Designing an antibody against a bacterial protein adenylyltransferase

The starting design is an antibody Fv whose heavy and light variable domains sit across a short loop of the target and the helices beside it. The target is a bacterial protein adenylyltransferase, possibly just one domain of it.

Target: MRYIDQLIADFKKILKDNKKILAEKLAEILDNVNYLHPFREGNGRTQREFLRLLALEKGLTLNLNPPDNESVYERYMKGTIESDVKTLTELIFELINRNEK

Starting design: VH: EVQLVESGGGLVQPGGSLRLSCATSGFTFSEYSMSWVRQPPGKALEWLGFIYNKKDGDTTEYSASVKGRFSISRDNSQSILYLQMNTLRAEDSATYYCARYDSDLHPFDYWGQGTSVTVSS VL: DIVMTQSPSSLAVSAGEKVTMSCKSSQSLYAYLSKENLLAWYQQKPGQSPKLLIYWASTRDSGVPDRFTGSGSGTDFTLTINGVQAEDLAVYYCKQDYLPFTFGGGTKLELK

Co-folded model of the target and the binder:
Amino acid sequence: MRYIDQLIADFKKILKDNKKILAEKLAEILDNVNYLHPFREGNGRTQREFLRLLALEKGLTLNLNPPDNESVYERYMKGTIESDVKTLTELIFELINRNEK
Amino acid sequence: EVQLVESGGGLVQPGGSLRLSCATSGFTFSEYSMSWVRQPPGKALEWLGFIYNKKDGDTTEYSASVKGRFSISRDNSQSILYLQMNTLRAEDSATYYCARYDSDLHPFDYWGQGTSVTVSS
Amino acid sequence: DIVMTQSPSSLAVSAGEKVTMSCKSSQSLYAYLSKENLLAWYQQKPGQSPKLLIYWASTRDSGVPDRFTGSGSGTDFTLTINGVQAEDLAVYYCKQDYLPFTFGGGTKLELK
Repeated sequence: MRYIDQLIADFKKILKDNKKILAEKLAEILDNVNYLHPFREGNGRTQREFLRLLALEKGLTLNLNPPDNESVYERYMKGTIESDVKTLTELIFELINRNEK
Repeated sequence: EVQLVESGGGLVQPGGSLRLSCATSGFTFSEYSMSWVRQPPGKALEWLGFIYNKKDGDTTEYSASVKGRFSISRDNSQSILYLQMNTLRAEDSATYYCARYDSDLHPFDYWGQGTSVTVSS
Repeated sequence: DIVMTQSPSSLAVSAGEKVTMSCKSSQSLYAYLSKENLLAWYQQKPGQSPKLLIYWASTRDSGVPDRFTGSGSGTDFTLTINGVQAEDLAVYYCKQDYLPFTFGGGTKLELK
């Protein structure tokens, strides 16, 4: 878990308005958390809540399972299962850049 | 056309307080995060603190060296940045600069000419 | 805090010579998905305020002459001046762009 702790520490160093860099770090954190506690073991809700709270520290709203857009959840699931950090970054950036709540 | 002009520097006794101003023009002030940086005579630049733009709530970040003693605020309607300095010490003697932060490129892209603060008995 | 170490602290060269100076960070400044190094160089001429010279480690700010070149990535960065001119007499600072912002100690350029 020390690598994850460093990723979280690095996230805290990113300015709130650097949304591209924030999305990149959030995706990296999500991918590493899922590697340690794979999504298929029922950890998805806890992982999403953890990411939501990190984003909130930077004033960002991040919902990876919005009830009105199932394609968001499907992209999140696919990116997580495939360890596709680039796709996760693009998704997270779209969500936080739109100021979704 | 971007201009930053610091004022309010001077001589102050240890333990005293001083408020610096940075008057800005040539850009939409409320859209930019701003910073204070100081430079003691003959020494390197030292970052002091940062205030986010209006969209990010005008919230602040401080270096450990001044946290709790210095306070950054802004008046978006008058386009003025402030630095309130309390409990001043001799080591706070420096030239104080305001700087504009470019959130897309990440550097401090414009700097004022500075105002001098001397803390001495 | 990310520590920025500049070397040398000063150097003297003749006009027209090539100058290199070093800036090293205690941790990587590279954002690999964005492909950006959060590193800037500033020039401070005697009696003047700092002026932005280079951002993203290697991109010159508008109006900066071609003789200034920034290079490096990760933790090791270099500012090069190809054909130093009298007006380049200054102290050069690097700064990393994460919180808390930190500057290097500066490299003072003197002309013989």

Numbering is sequential along each chain. Antibody residues are marked heavy or light, and all others are the target's. The heavy chain meets the loop from Leu15 to Asn18, with heavy Phe50, Tyr52 and Tyr101 joining light Leu99 and Phe101 around Leu15. Light CDR-L1 reaches the helical residues Asp10, Lys13, Ile21, Glu24 and Thr89.

All structures and outcomes here come from computation, and none has been measured. Each variant is built on, and compared with, the best design so far, called the incumbent.

Heavy His106, in CDR-H3, only grazes Asn18 and Ile21. What happens with heavy H106G?

Prediction: a large loss, and the starting design stays. The variant cannot be placed reliably on the target. Such faint contacts hardly explain this, but glycine may leave a gap or make the loop too flexible.

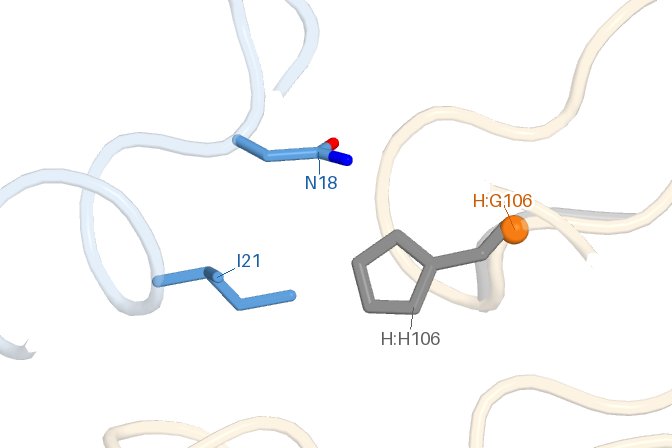
Heavy H106G overlaid on the earlier pose by Asn18 and Ile21, with the old side chain gray, the new one orange and target residues blue. Only one of the repeated predictions is pictured each time, with dashes for its possible hydrogen bonds; the description keeps to bonds found in a majority of the models.

Heavy Phe50 in CDR-H2 rests against Leu15, while light Tyr32 in CDR-L1 brushes Glu24 and Glu28. How does heavy F50L/light Y32F fare?

Prediction: the modelled interaction gets stronger, making this the incumbent. Light Phe32 settles against Val85, whereas heavy Leu50 only skims Leu15. Shedding the hydroxyl may suit a hydrophobic neighbor like valine, though neither mutation can be credited separately.

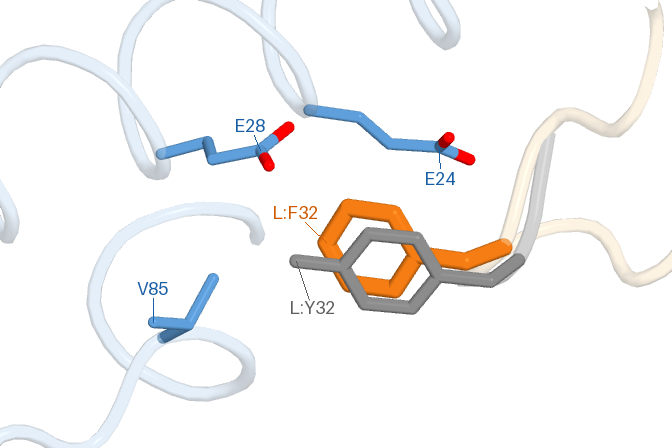
Light Y32F with Glu24, Glu28 and Val85.

Heavy Asp56 in CDR-H2 touches Lys16 and forms a salt bridge with Lys19, but lies near the like-charged Asp17. Heavy Ser103 in CDR-H3 contacts Asp17. What follows from heavy D56K/S103N?

Prediction: predicted affinity is much lower, so both mutations are dropped. No dependable binding arrangement emerges. Placing a positive charge beside two target lysines could cost more than it gains from Asp17, and the larger asparagine may also interfere.

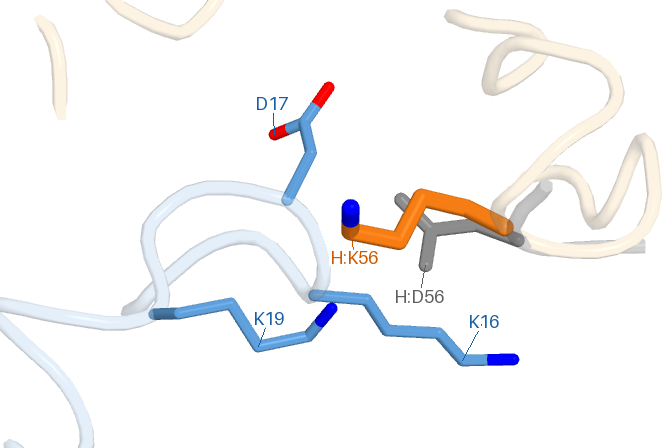
Heavy D56K overlaid on the earlier pose, with Lys16, Asp17 and Lys19.

Light Asp97, in CDR-L3, has only a glancing contact with Leu15. Does light D97A make a difference?

Prediction: the variant is predicted to bind more tightly and becomes the incumbent. The alanine merely brushes Leu15 and Asn18, but heavy Leu50 closes on Leu15, heavy His106 meets Asn18 and heavy Asp56 regains a backbone hydrogen bond to Lys16. Removing a charge near a hydrophobic patch may let the surrounding loops settle.

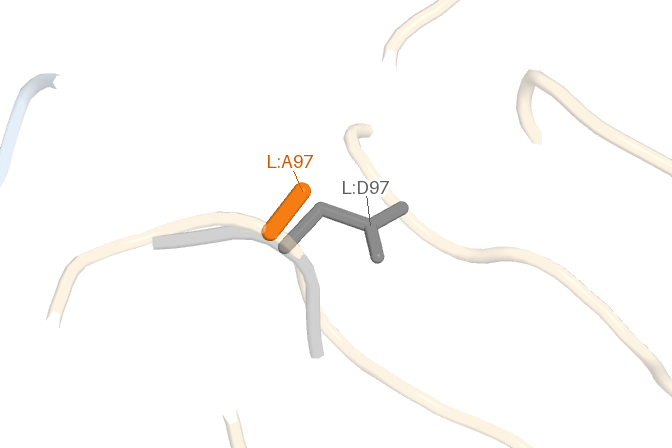
A close-up of light D97A, with no target residue near enough to draw.

Heavy His106 now hydrogen-bonds to Asn18 and lies against Ile21. Light Pro100, in CDR-L3, makes no lasting contact with the target. What does heavy H106N/light P100L do?

Prediction: a gain in predicted affinity, and both mutations carry forward. Heavy Asn106 keeps the bond to Asn18, while light Leu100 leans on Lys13 and forms a backbone-to-backbone hydrogen bond with it. Light Asp1 also pairs with Lys13, and light Phe32 shifts from Val85 to Lys86 and Thr89. Replacing proline frees a backbone NH, a plausible benefit, although the two mutations are not separated.

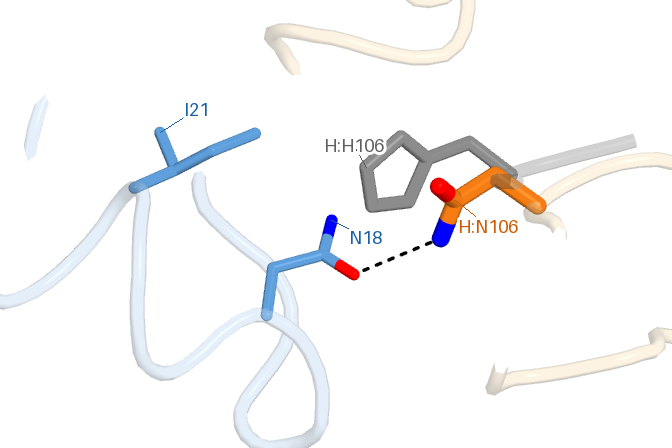
Heavy H106N with Asn18 and Ile21.

Light Leu38, in CDR-L1, sits against Ile21. How does that contact respond to light L38F?

Prediction: the mutation is predicted to be beneficial and joins the incumbent. Light Phe38 has the same partner, so the likely advantage is a broader hydrophobic face covering Ile21.

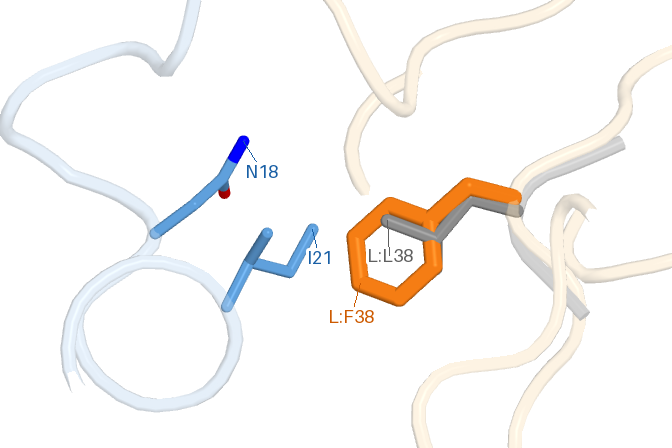
Light L38F with Asn18 and Ile21.

Heavy Thr59 in CDR-H2 hydrogen-bonds to Lys16. Light Phe32 contacts Glu24, Lys86 and Thr89, and its backbone hydrogen-bonds to Glu24. Where does heavy T59G/light F32P leave the design?

Prediction: predicted affinity is about the same, and the incumbent stays. Heavy Gly59 loses touch with the target, and light Pro32 only grazes Glu24. The contacts do not explain the tie, though proline might compensate by stiffening its loop.

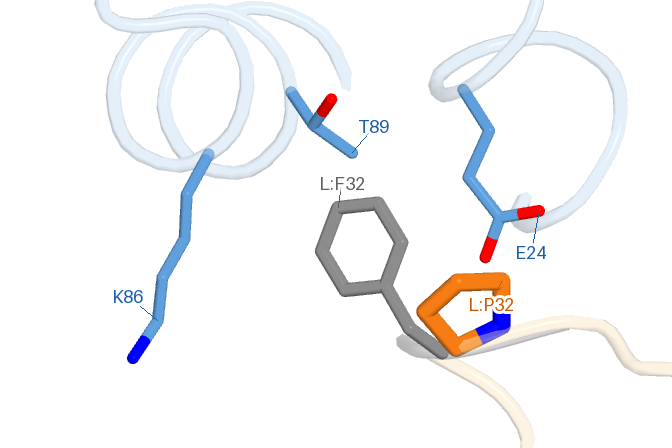
Light F32P with Glu24, Lys86 and Thr89.

Heavy Leu50 lies against Leu15, while heavy Asp58, also in CDR-H2, has no regular target partner. What comes of heavy L50F/D58Y?

Prediction: the pair is predicted to be neutral and is not kept. The restored heavy Phe50 contacts Leu15, heavy Tyr58 finds no partner, and heavy Lys55 gains a salt bridge with Asp17. Either hydrophobic side chain seems acceptable at heavy position 50.

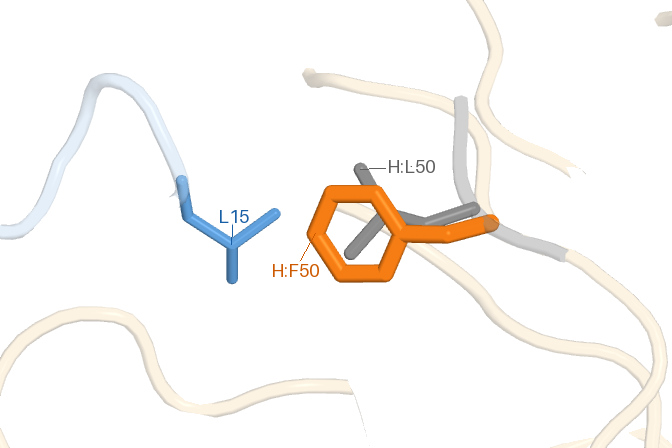
Heavy L50F with Leu15.

Light Leu99, in CDR-L3, now nestles against Asp10 and Ile14. What is the effect of light L99R?

Prediction: the modelled interaction gets far weaker, and the leucine stays. The arginine forms a salt bridge with Asp10 and touches Lys13, but gives up Ile14. The new ion pair apparently cannot make up for lost hydrophobic contact and a positive charge beside Lys13.

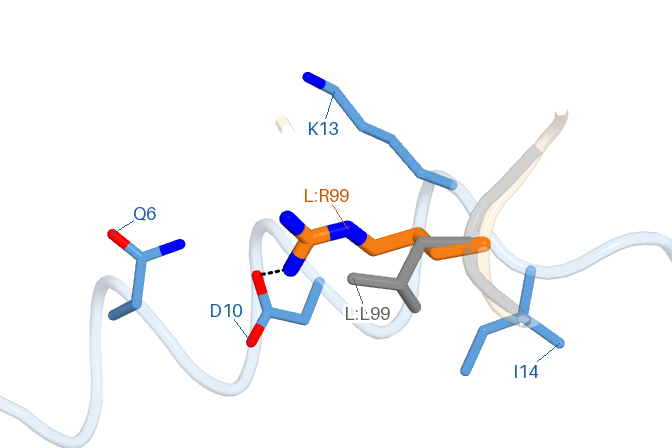
Light L99R with Gln6, Asp10, Lys13 and Ile14.

Heavy Tyr101, in CDR-H3, helps cover Leu15, and light Ala97 just reaches Asn18. How does heavy Y101E/light A97P compare?

Prediction: predicted affinity is lower, so neither is adopted. The backbone of light Pro97 hydrogen-bonds to Asn18, but heavy Glu101 has no stable contact and heavy Leu50 also slips off Leu15. Uncovering that leucine is a likely cost.

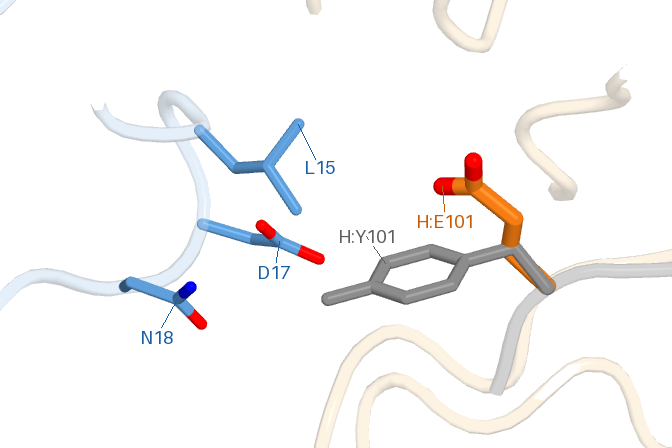
Heavy Y101E with Leu15, Asp17 and Asn18.

Heavy Y101T replaces the same ring beside Leu15 with a small, uncharged side chain. What is the result?

Prediction: this variant is predicted to bind more weakly and is set aside. Threonine, like glutamate, fails to engage the target. With no second mutation involved, this points to the tyrosine's reach and broad surface as what matters.

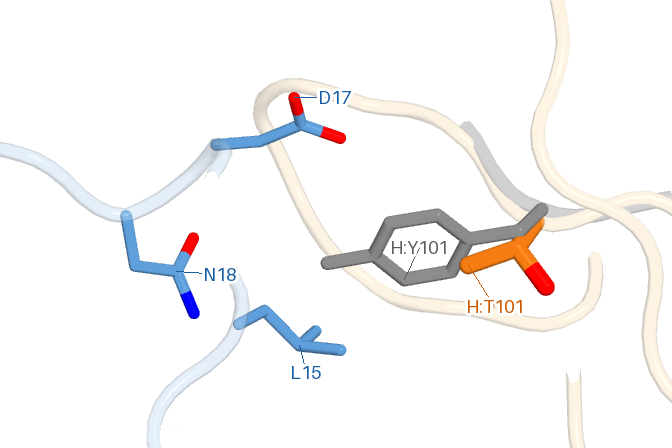
Heavy Y101T with Leu15, Asp17 and Asn18.

Heavy Tyr52 in CDR-H2 lies against Leu15 and Lys16 and hydrogen-bonds to the Lys16 backbone. Light Phe101 in CDR-L3 also contacts Leu15. What happens with heavy Y52H/light F101Y?

Prediction: a large predicted loss leaves the incumbent in place. Heavy His52 still touches Lys16 but loses both Leu15 and the hydrogen bond. Light Tyr101 keeps Leu15, while light Phe32 and Leu33 lose their backbone bonds to Glu24. The shorter histidine may be responsible, but the added hydroxyl could also disturb the fit.

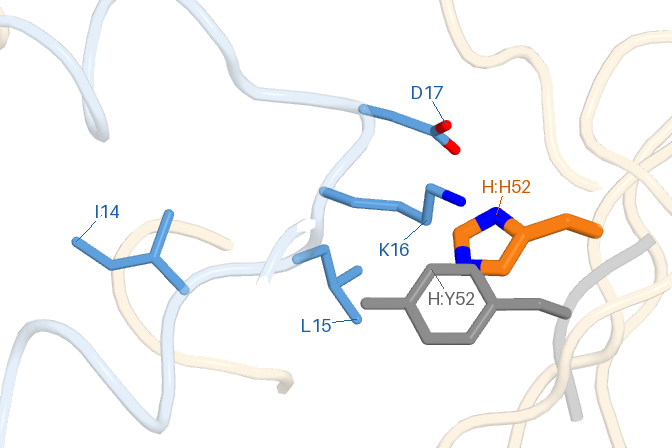
Heavy Y52H with Ile14, Leu15, Lys16 and Asp17.

Heavy Asn106 hydrogen-bonds to Asn18. How does the similarly sized side chain of heavy N106L perform?

Prediction: the mutation is predicted to be deleterious and is discarded. Leucine cannot make the bond and only skims Asn18. Taken with histidine, asparagine and glycine, this suggests the position prefers a polar side chain able to reach Asn18.

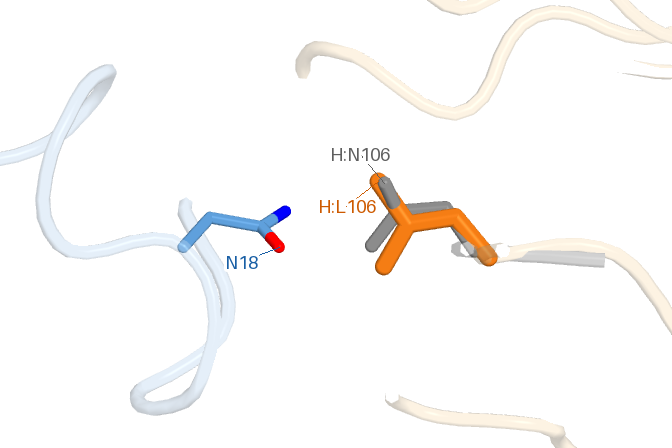
Heavy N106L with Asn18.

Light Leu33, in CDR-L1, rests among Lys20, Thr89 and Phe93, with its backbone hydrogen-bonded to Glu24. What does light L33E bring?

Prediction: the modelled interaction gets weaker, so the incumbent holds. The glutamate retains Lys20 and Thr89, loses Phe93 and the Glu24 bond, and lies close to Glu90. Charge repulsion and reduced hydrophobic contact probably both contribute.

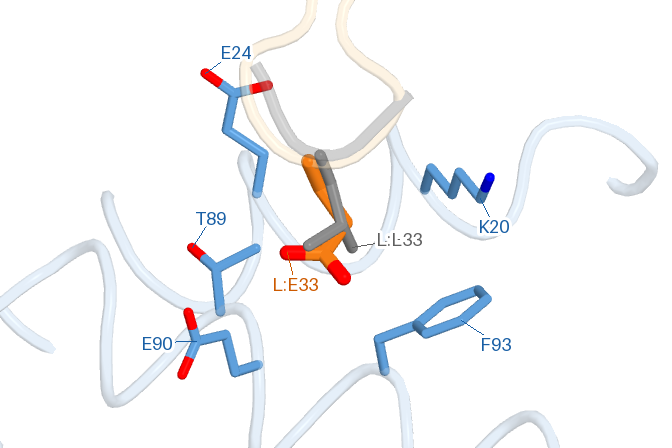
Light L33E with Lys20, Glu24, Thr89, Glu90 and Phe93.

Light Leu99 touches Asp10 and Ile14, and light Leu100 holds Lys13 through close contact and a backbone hydrogen bond. How does light L99F/L100K fare?

Prediction: predicted affinity is far lower, and both leucines remain. Light Phe99 adds Lys13 and Lys25 to its partners and light Lys100 keeps the backbone bond, but heavy Leu50 leaves Leu15. The contacts alone do not account for so large a drop. The ring may crowd the site, or the new lysine may repel Lys13.

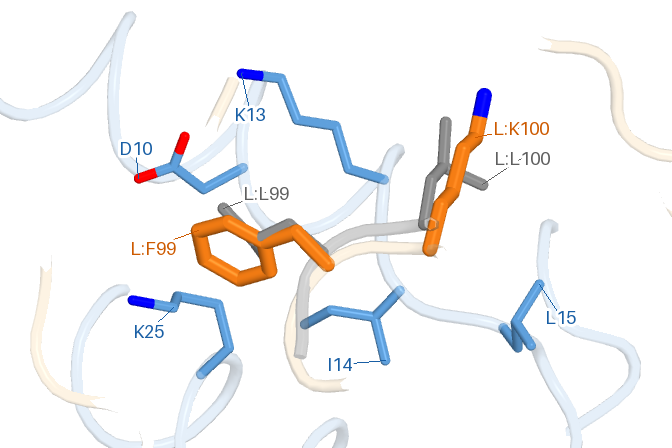
Light L99F/L100K with Asp10, Lys13, Ile14, Leu15 and Lys25.

Light Gln27, in CDR-L1, by now only brushes Asp10. Does light Q27M matter?

Prediction: there is no clear change in predicted affinity, and the glutamine stays. Methionine makes only glancing contact with Asp10 and Lys25, so this position probably contributes little.

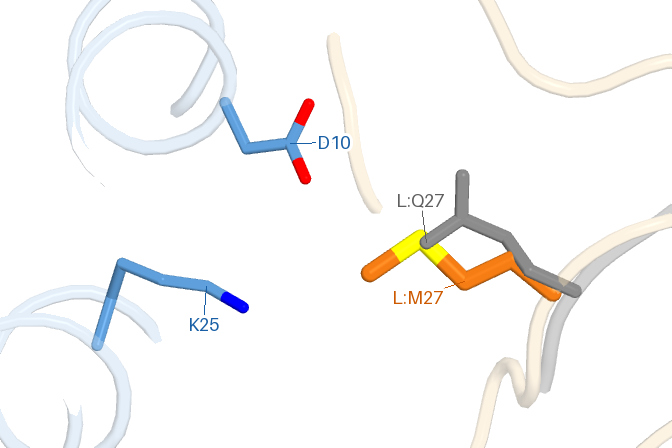
Light Q27M with Asp10 and Lys25.

Light Leu100 leans on Lys13, and their backbones share a hydrogen bond. What follows from light L100Y?

Prediction: the variant is predicted to bind about as tightly and does not replace the incumbent. Tyrosine preserves both interactions and reaches Leu15, while heavy Leu50 loses that residue. One contact may simply be traded for another.

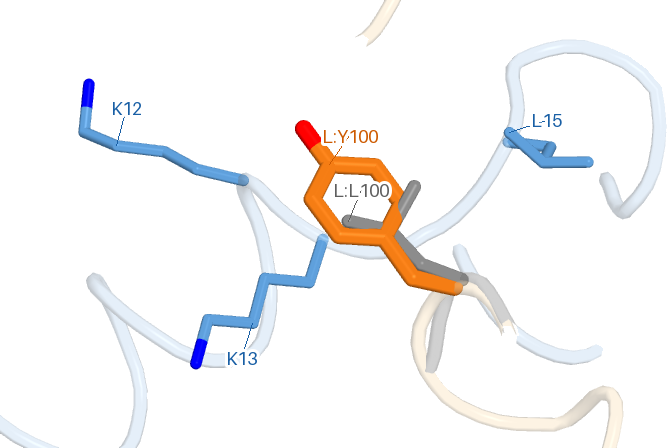
Light L100Y with Lys12, Lys13 and Leu15.

The best design overall carries heavy F50L/H106N and light Y32F/L38F/D97A/P100L. It is predicted to bind far more tightly than the starting design, with a confidently modelled interface.

Final design: VH: EVQLVESGGGLVQPGGSLRLSCATSGFTFSEYSMSWVRQPPGKALEWLGLIYNKKDGDTTEYSASVKGRFSISRDNSQSILYLQMNTLRAEDSATYYCARYDSDLNPFDYWGQGTSVTVSS VL: DIVMTQSPSSLAVSAGEKVTMSCKSSQSLYAFLSKENFLAWYQQKPGQSPKLLIYWASTRDSGVPDRFTGSGSGTDFTLTINGVQAEDLAVYYCKQAYLLFTFGGGTKLELK

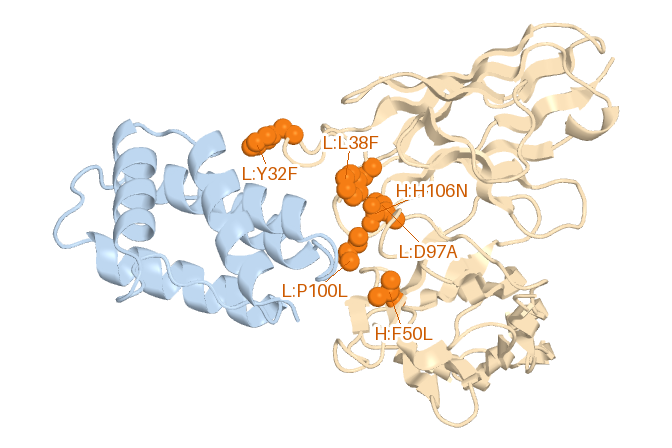
The final complex, with the target pale blue, the antibody pale orange and side chains that differ from the start as orange spheres.

The predictions favor a hydrophobic enclosure around Leu15, built from heavy Tyr52, heavy Tyr101, light Phe101 and either leucine or phenylalanine at heavy position 50. Nearby, they prefer alanine to aspartate at light position 97. The helices call for nonpolar side chains too: light Leu99 on Ile14, light Phe38 on Ile21 and light Leu33 against Phe93.

The favored polar contacts are specific. Heavy Asn106 bonds to Asn18, heavy Tyr52 and Asp56 hold Lys16, and CDR-L1 backbone groups meet Glu24. Light position 100 bonds to the Lys13 backbone and accepts leucine or tyrosine, while light position 27 appears tolerant.

The predictions argue against shrinking heavy Tyr101, putting glycine or leucine at heavy position 106, or replacing light Leu33 with glutamate or light Leu99 with arginine, even when a salt bridge results. Lysine at heavy 56 or light 100, histidine at heavy 52 and phenylalanine at light 99 are also suspect, although each appears only alongside another mutation.